Client: The target is a flagellar protein from Alkalicoccus, possibly just one domain: MAGFKGLYQTTKALHAHVQMPYPKEDDERDAYIERVTALLSERQEHLDAAGRPQSEAEEKIAREIIRLNQEIQPRLEGVQKEIQQNIQGLGRKRKTSQRYENPYTGPTVDGIFFDSKK

The starting nanobody, numbered sequentially: EVQLLESGGGLVQPGGSLRLSCAASGRSISDFALAWFRQAPGKERELVSEIFTDGGTDYADSVKGRFTISRDNSKNTLYLQMNSLKPEDTAVYYCNAVRIGGGEMYDYWGQGTLVTVSS

This is the structural model for those sequences.
Amino acid sequence: MAGFKGLYQTTKALHAHVQMPYPKEDDERDAYIERVTALLSERQEHLDAAGRPQSEAEEKIAREIIRLNQEIQPRLEGVQKEIQQNIQGLGRKRKTSQRYENPYTGPTVDGIFFDSKK
Amino acid sequence: EVQLLESGGGLVQPGGSLRLSCAASGRSISDFALAWFRQAPGKERELVSEIFTDGGTDYADSVKGRFTISRDNSKNTLYLQMNSLKPEDTAVYYCNAVRIGGGEMYDYWGQGTLVTVSS
Repeated sequence: MAGFKGLYQTTKALHAHVQMPYPKEDDERDAYIERVTALLSERQEHLDAAGRPQSEAEEKIAREIIRLNQEIQPRLEGVQKEIQQNIQGLGRKRKTSQRYENPYTGPTVDGIFFDSKK
Repeated sequence: EVQLLESGGGLVQPGGSLRLSCAASGRSISDFALAWFRQAPGKERELVSEIFTDGGTDYADSVKGRFTISRDNSKNTLYLQMNSLKPEDTAVYYCNAVRIGGGEMYDYWGQGTLVTVSS
């Protein structure tokens, strides 16, 4: 049970977070993405540390984690598409000589999505 | 990569039997937990039975005593023996293989095989 507690908890937190709509305001978008990135990183640490399930109880928790992940993945893909659209829009504004910095100030979001076949 | 292919579905009378197979290819599934799910028309997909890596099994209450899940790791294949079939067992049956831990989260699904139990 200990091997999956943190993984389960961070998976539930990520699930709840991505249920919220991607914000339209720049400051809210940065905070939203920062939270997604933090949860994915923390979840990966738990996943790396977890062994294989050692009991029927752990197997059931593992299946629940995977079920939640199935709901998370399409929402992450939607977030990624929204980020791409915002970056493309900012590029066009720069071509019109507007002094507008990219509102996406954090690290690139490449690699923050799980591959379901990983 | 794992590819799962179900077979053995068909039309059967109430009280009859069917045996479903799920052949896996690409890699061994011996360290995966395996399951059968089903989806009846207009309903959500539901877990029917599960077989764990240690050989333990679990069943939905609606199929206990009638269905038996098993695996043959030498053939890389999962089975579902379905006896005493009822019209309410009519559904598309899906094979599922999962593995989680050690930095891995895999979740593979087959395309499904239709079982129709009709009086």

Consultant: Every structure and outcome here is a computed prediction, not a measurement.

Client: What do the binder mutations Asp58Trp and Gly103Tyr do?

Consultant: Asp58 in CDR2 forms a salt bridge with target Lys60, and Gly103 in CDR3 hydrogen-bonds to target Leu47, backbone to backbone. The mutant underperforms badly in silico, with no reliable placement. Lost charge pairing or crowding at the glycine could be responsible.

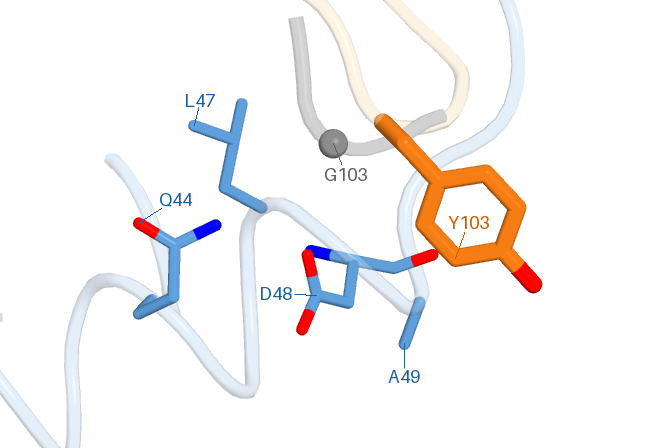
Gly103Tyr is overlaid on the earlier pose near target Gln44 and Leu47, with the old side chain gray, the new orange and target residues blue. Each close-up shows one of several predicted models, with close polar atoms joined by dashes; the description keeps to bonds found in a majority of the models.

Client: And Ala33Leu with Thr53Ser?

Consultant: Ala33 in CDR1 grazes target Glu59 and Arg63, while Thr53 in CDR2 hydrogen-bonds to that glutamate. This pair outperforms the start in silico and becomes the incumbent. Leu33 rests against Glu59 and makes a backbone hydrogen bond to Arg63; Ser53 bonds to Glu59 through both backbone and side chain. Either could improve the fit against this helix.

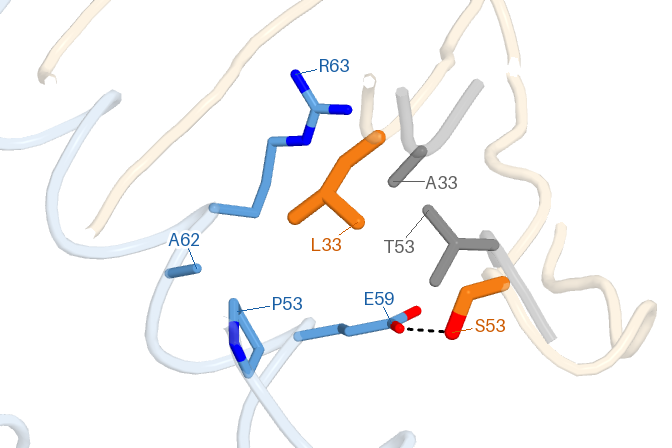
Ala33Leu and Thr53Ser appear with target Glu59 and Arg63.

Client: What about Phe52His, Asp54Ile, Tyr106Gln and Asp107Phe?

Consultant: Phe52 covers target Glu56, Glu59 and Lys60, and Asp54 sits against the like-charged Glu56. Tyr106 skims target Ile66 and Phe114; Asp107 touches both and hydrogen-bonds to target Gln70. In silico, the mutant underperforms by far. His52 bonds to Glu59 and Ile54 removes the repulsion, but Phe107 cannot bond to Gln70 and binder Asp58 loses its salt bridge. Those polar losses may outweigh the gains.

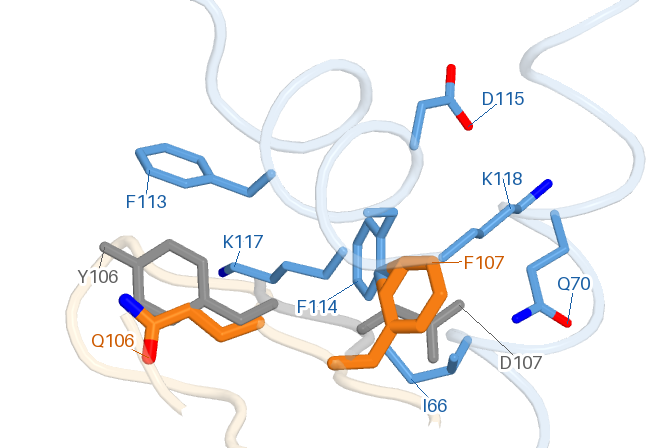
Asp107Phe and Tyr106Gln are shown with target Ile66, Gln70 and Phe114.

Client: How about Phe52Tyr, Val98Tyr, Gly103Arg and Tyr106Pro?

Consultant: Phe52 and Tyr106 start as just described, Val98 touches target Ile66, and Gly103 bonds to target Leu47. The combination heavily underperforms in silico, and no dependable complex emerges. Added bulk and a rigid proline may distort CDR3.

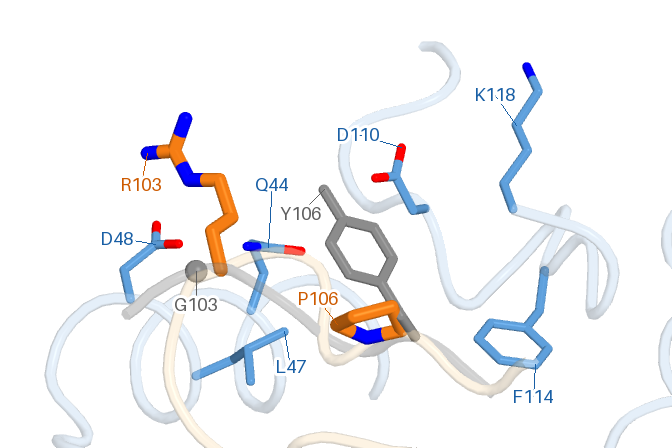
Gly103Arg and Tyr106Pro are superimposed on the earlier pose beside target Leu47 and Phe114.

Client: What happens with Leu34Gly and Tyr108Met?

Consultant: Leu34 hardly reaches target Arg63, while Tyr108 lies against target Lys117 and Lys118. This mutant underperforms in silico. Met108 holds no lasting contact, although binder Asp31 gains a salt bridge to target Arg52. Losing the aromatic contact may hurt, or glycine may loosen the nanobody's core.

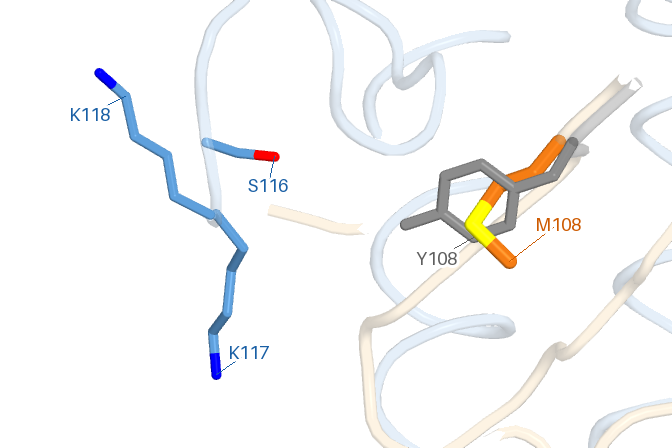
Tyr108Met is drawn with target Lys117 and Lys118.

Client: And Glu50Asp with Asp54Leu?

Consultant: In CDR2, Glu50 pairs with target Arg63, and Asp54 still faces target Glu56. The mutant outperforms the incumbent in silico and replaces it. In a shifted pose, Asp50 bridges to both Arg63 and Arg67 of the target. Leu54 lies along target Ser55, Glu56 and Glu59, bonding to the last through its backbone. Better charge matching at both sites plausibly helps.

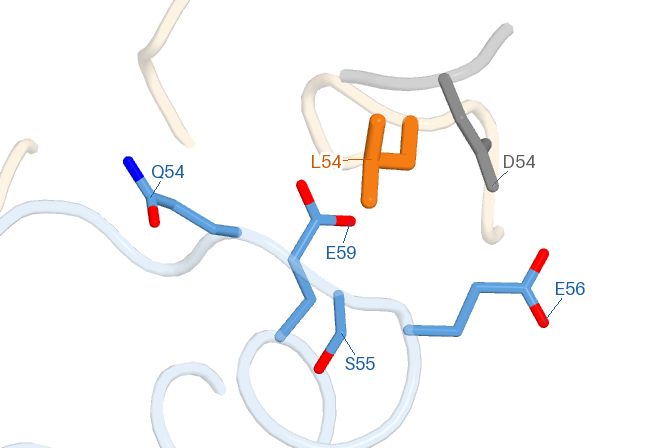
Asp54Leu appears beside target Ser55, Glu56 and Glu59.

Client: What do Gly56Leu and Glu104Ser do?

Consultant: Gly56 makes a backbone hydrogen bond to target Arg63, and Glu104 only brushes target Leu47. The pair underperforms sharply in silico. The binder moves, Leu56 meets target Glu56, and binder Phe37 loses its contact with target Arg67. Ser104 touches little, so the contacts do not reveal which mutation is responsible.

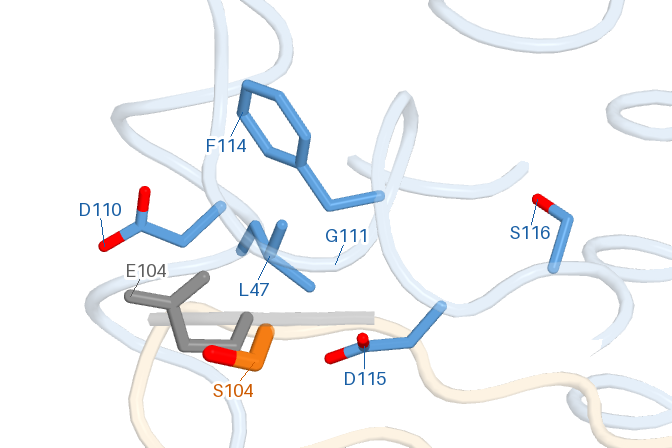
Glu104Ser is shown with target Leu47, Asp110 and Gly111.

Client: What about Ser28Thr, Gly56Leu, Met105Ile and Tyr106Ala?

Consultant: Ser28 and Tyr106 have no consistent contact, Gly56 bonds to target Arg63, and Met105 touches target Asn69. In silico this set outperforms the incumbent, so it all carries forward. Leu56 now rests on target Glu59 and Lys60, Ile105 reaches target Leu47 as well as Asn69, and binder Asp58 pairs with Arg63. Thr28 and Ala106 stay clear. Extra packing may help, though leucine at 56 evidently depends on its accompanying mutations.

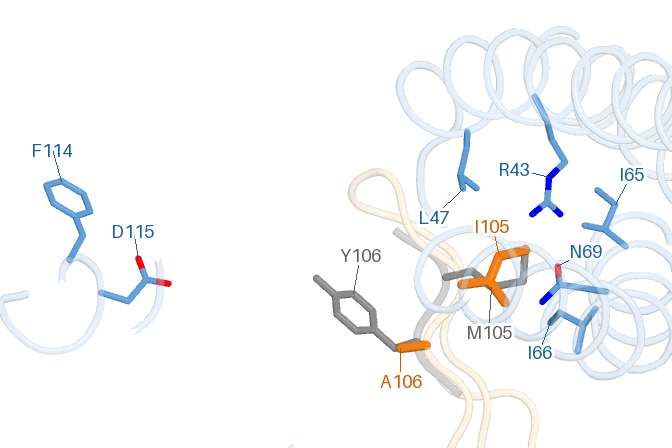
Met105Ile and Tyr106Ala appear with target Leu47, Ile66 and Asn69.

Client: How do Asp50Glu and Leu54Ile fare?

Consultant: Asp50 bridges target Arg63 and Arg67; Leu54 contacts target Ser55 and Glu59. The mutant underperforms in silico by a wide margin. The pose changes, Glu50 keeps only Arg63, and Ile54 only Ser55. Binder framework residues Phe37 and Leu47 also leave Arg67. Side-chain length and branching seem to matter even when the chemistry is preserved.

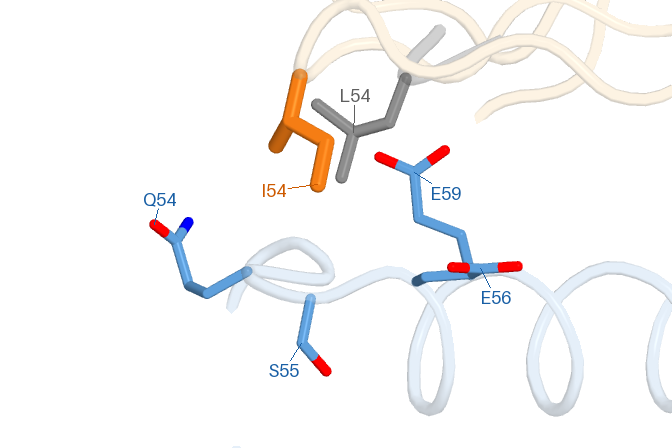
Leu54Ile is drawn beside target Ser55 and Glu59.

Client: And Val98Trp, Ile100Trp, Gly103Ser and Glu104Thr?

Consultant: Val98 and Ile100 share target Ile66, with Ile100 also touching target Pro53. Gly103 now bonds through its backbone to target Gln44, and Glu104 skims target Leu47. This mutant severely underperforms in silico, without a trustworthy pose. The tryptophans may overcrowd the site, and every replacement of Gly103 so far has accompanied such a result.

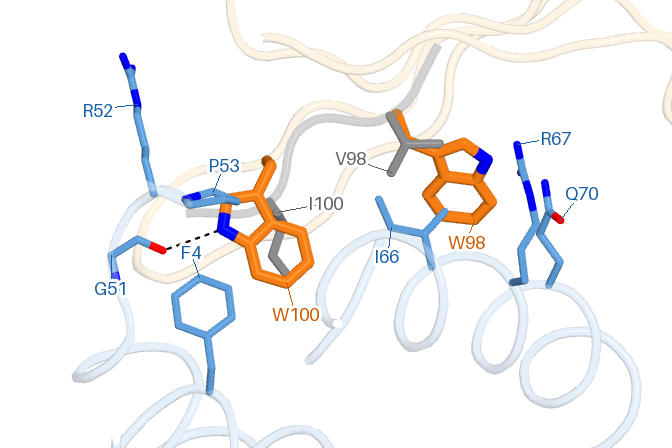
Ile100Trp and Val98Trp are shown with target Pro53 and Ile66.

Client: What of Leu33Tyr, Leu56Ile, Gly101Ile and Ile105Leu?

Consultant: Leu33 contacts target Arg63 and Ile66, and Leu56 target Glu59 and Lys60. Gly101 grazes target Gly51 and Arg52, while Ile105 touches target Leu47 and Asn69. Together they underperform in silico. Tyr33 adds a hydrogen bond to target Arg67, Ile101 meets Arg52 and Leu105 keeps the same partners. However, Ile56 moves to target Glu56, and binder Asp58 loses its Arg63 salt bridge, which may offset the gains.

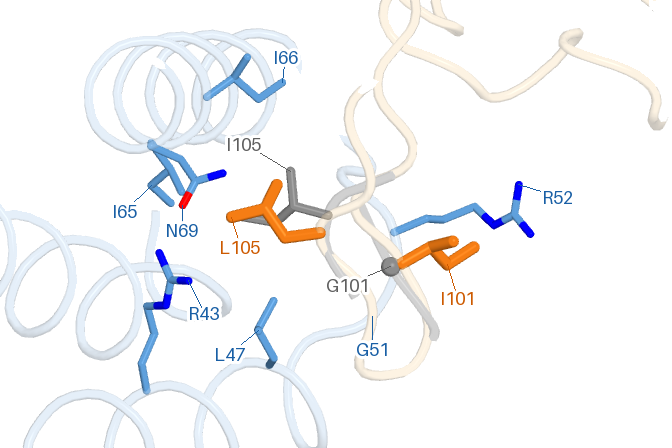
Ile105Leu and Gly101Ile appear with target Leu47, Arg52 and Asn69.

Client: How about Leu56Val, Asp58Val, Arg99Glu and Ile105Thr?

Consultant: Leu56 and Ile105 start as just described, Asp58 pairs with target Arg63, and Arg99 lies against the like-charged target Arg52. The mutant falls far behind, underperforming in silico. The binder relocates: Val56 meets target Arg67, Val58 and Glu99 lack stable partners, and Thr105 only brushes target Met1. Reversing the charge yields no salt bridge, and the lost anchors probably matter more.

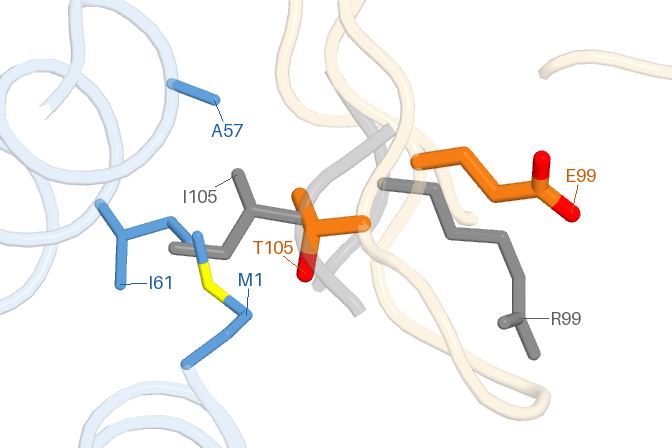
Ile105Thr and Arg99Glu are shown near target Met1, Ala57 and Ile61, with the old binder overlaid on the new pose.

Client: And Phe52Tyr with Arg99His?

Consultant: Phe52 touches target Pro53, Glu59, Ala62 and Arg63; Arg99 adjoins target Arg52. The mutant ties in silico, so the incumbent stays. Tyr52 keeps those partners except Pro53, while His99 withdraws to the edge of Arg52. Reduced repulsion may balance reduced packing.

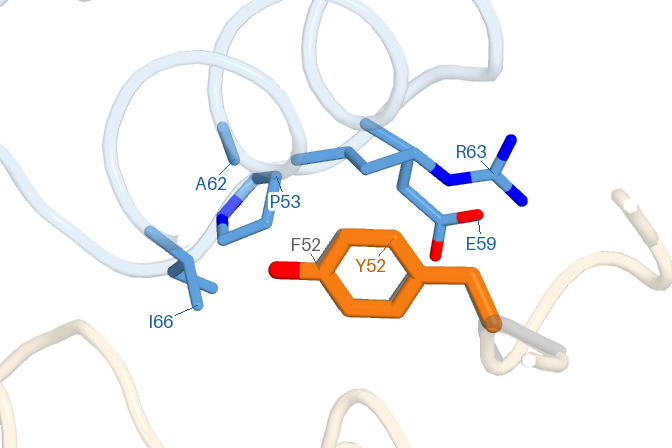
Phe52Tyr is drawn with target Pro53, Glu59, Ala62 and Arg63.

Client: What do Leu54Ser, Leu56Gly, Arg99Gly and Glu104Arg do?

Consultant: Between them, the leucines cover target Ser55, Glu59 and Lys60. Arg99 touches target Arg52, and Glu104 skims target Leu47. In silico, this set underperforms greatly. The pose slips, positions 54, 56 and 99 hold no persistent contacts, and Arg104 stays marginal. Removing so much side-chain surface likely weakens the predicted binding.

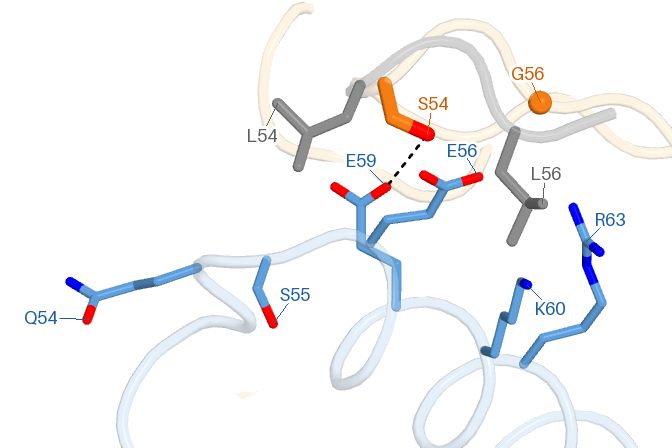
Leu54Ser and Leu56Gly appear beside target Ser55, Glu59 and Lys60.

Client: What about Asp31Asn and Val98Ile?

Consultant: Asp31 in CDR1 forms a salt bridge with target Arg52, and Val98 touches target Ile66. The pair strongly underperforms in silico. Both replacements keep their neighbors, but neutral Asn31 cannot make the bridge, and binder Phe37 leaves target Arg67. The missing charge or extra bulk at 98 could explain it.

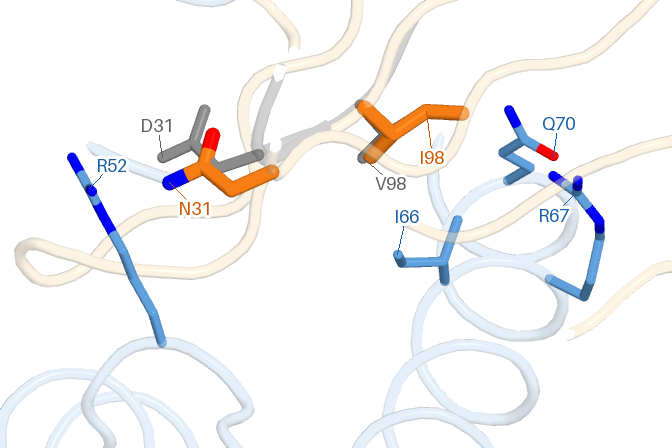
Val98Ile and Asp31Asn are shown with target Arg52 and Ile66.

Client: And Leu33Trp with Phe52Asn?

Consultant: Leu33 rests on target Arg63 and Ile66, while Phe52 spans target Pro53, Glu59, Ala62 and Arg63. Here the mutant underperforms markedly in silico. Trp33 adds Glu59, but Asn52 scarcely touches the target, and binder Phe37, Leu47 and Asp50 lose their hold on target Arg67. The ring may be in the wrong place for this helix.

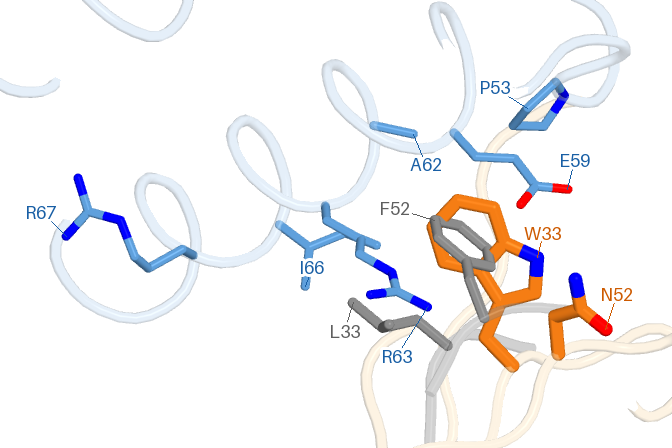
Leu33Trp and Phe52Asn appear with target Glu59, Arg63 and Ile66.

Client: How do Asp50Trp and Ile100Trp fare?

Consultant: Asp50 bridges target Arg63 and Arg67, and Ile100 contacts target Pro53 and Ile66. This mutant underperforms substantially in silico. Trp100 reaches further, to target Phe4, Leu7, Ala62 and Ile65, and hydrogen-bonds to the backbone of target Gly51. Trp50 still touches Arg63 but forfeits the salt bridges, a loss the added hydrophobic contact apparently cannot repay.

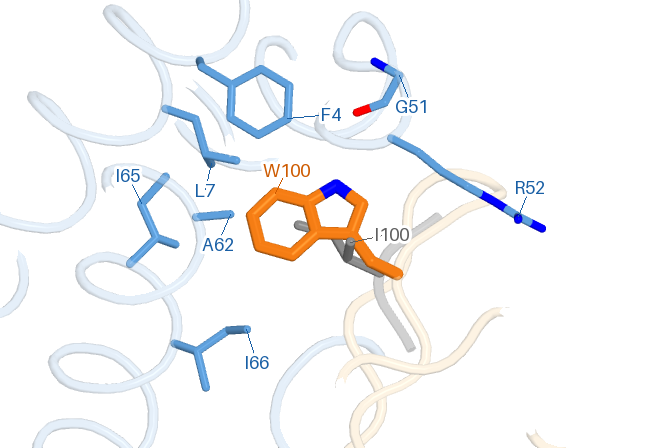
Ile100Trp is shown with target Phe4, Leu7 and Ile65, with the old binder overlaid on the new pose.

Client: Which design is best overall?

Consultant: The incumbent carrying Ser28Thr, Ala33Leu, Glu50Asp, Thr53Ser, Asp54Leu, Gly56Leu, Met105Ile and Tyr106Ala. It far outperforms the start in silico, with a confidently predicted interface.

Its sequence is: EVQLLESGGGLVQPGGSLRLSCAASGRTISDFLLAWFRQAPGKERELVSDIFSLGLTDYADSVKGRFTISRDNSKNTLYLQMNSLKPEDTAVYYCNAVRIGGGEIADYWGQGTLVTVSS

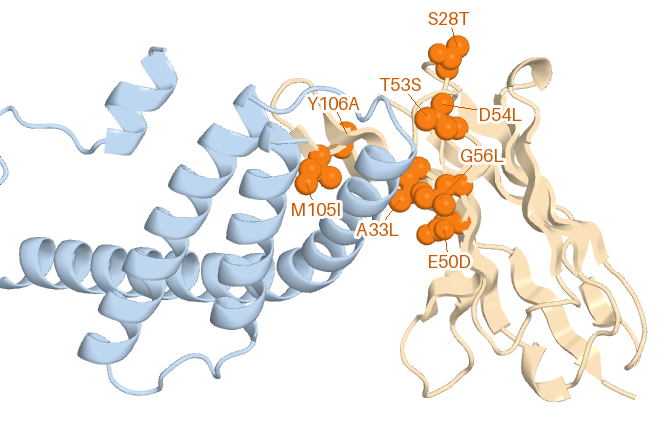
The final complex shows the target in pale blue, the binder in pale orange and side chains differing from the start as orange spheres.

Client: What does this target want from a binder?

Consultant: The predictions favor acidic side chains facing its arginines: binder Asp50 at Arg63 and Arg67, Asp58 at Arg63, and Asp31 at Arg52. Binder Ser53 hydrogen-bonds to target Glu59, and Asn96 and Asp107 to target Gln70.

Around these, they favor an aromatic at binder position 52, leucines at 33, 54 and, in the right context, 56, and framework Phe37 and Leu47 against target Arg67. In CDR3, modest aliphatic residues suit the site: Val98 and Ile100 on target Ile66, and Ile105 on target Leu47.

They argue against removing those acids, placing an acid beside target Glu56, enlarging binder positions 98 or 100, replacing Gly103, or disturbing the contacts with target Arg67. Since the mutations always come in groups, each single-position preference remains an inference.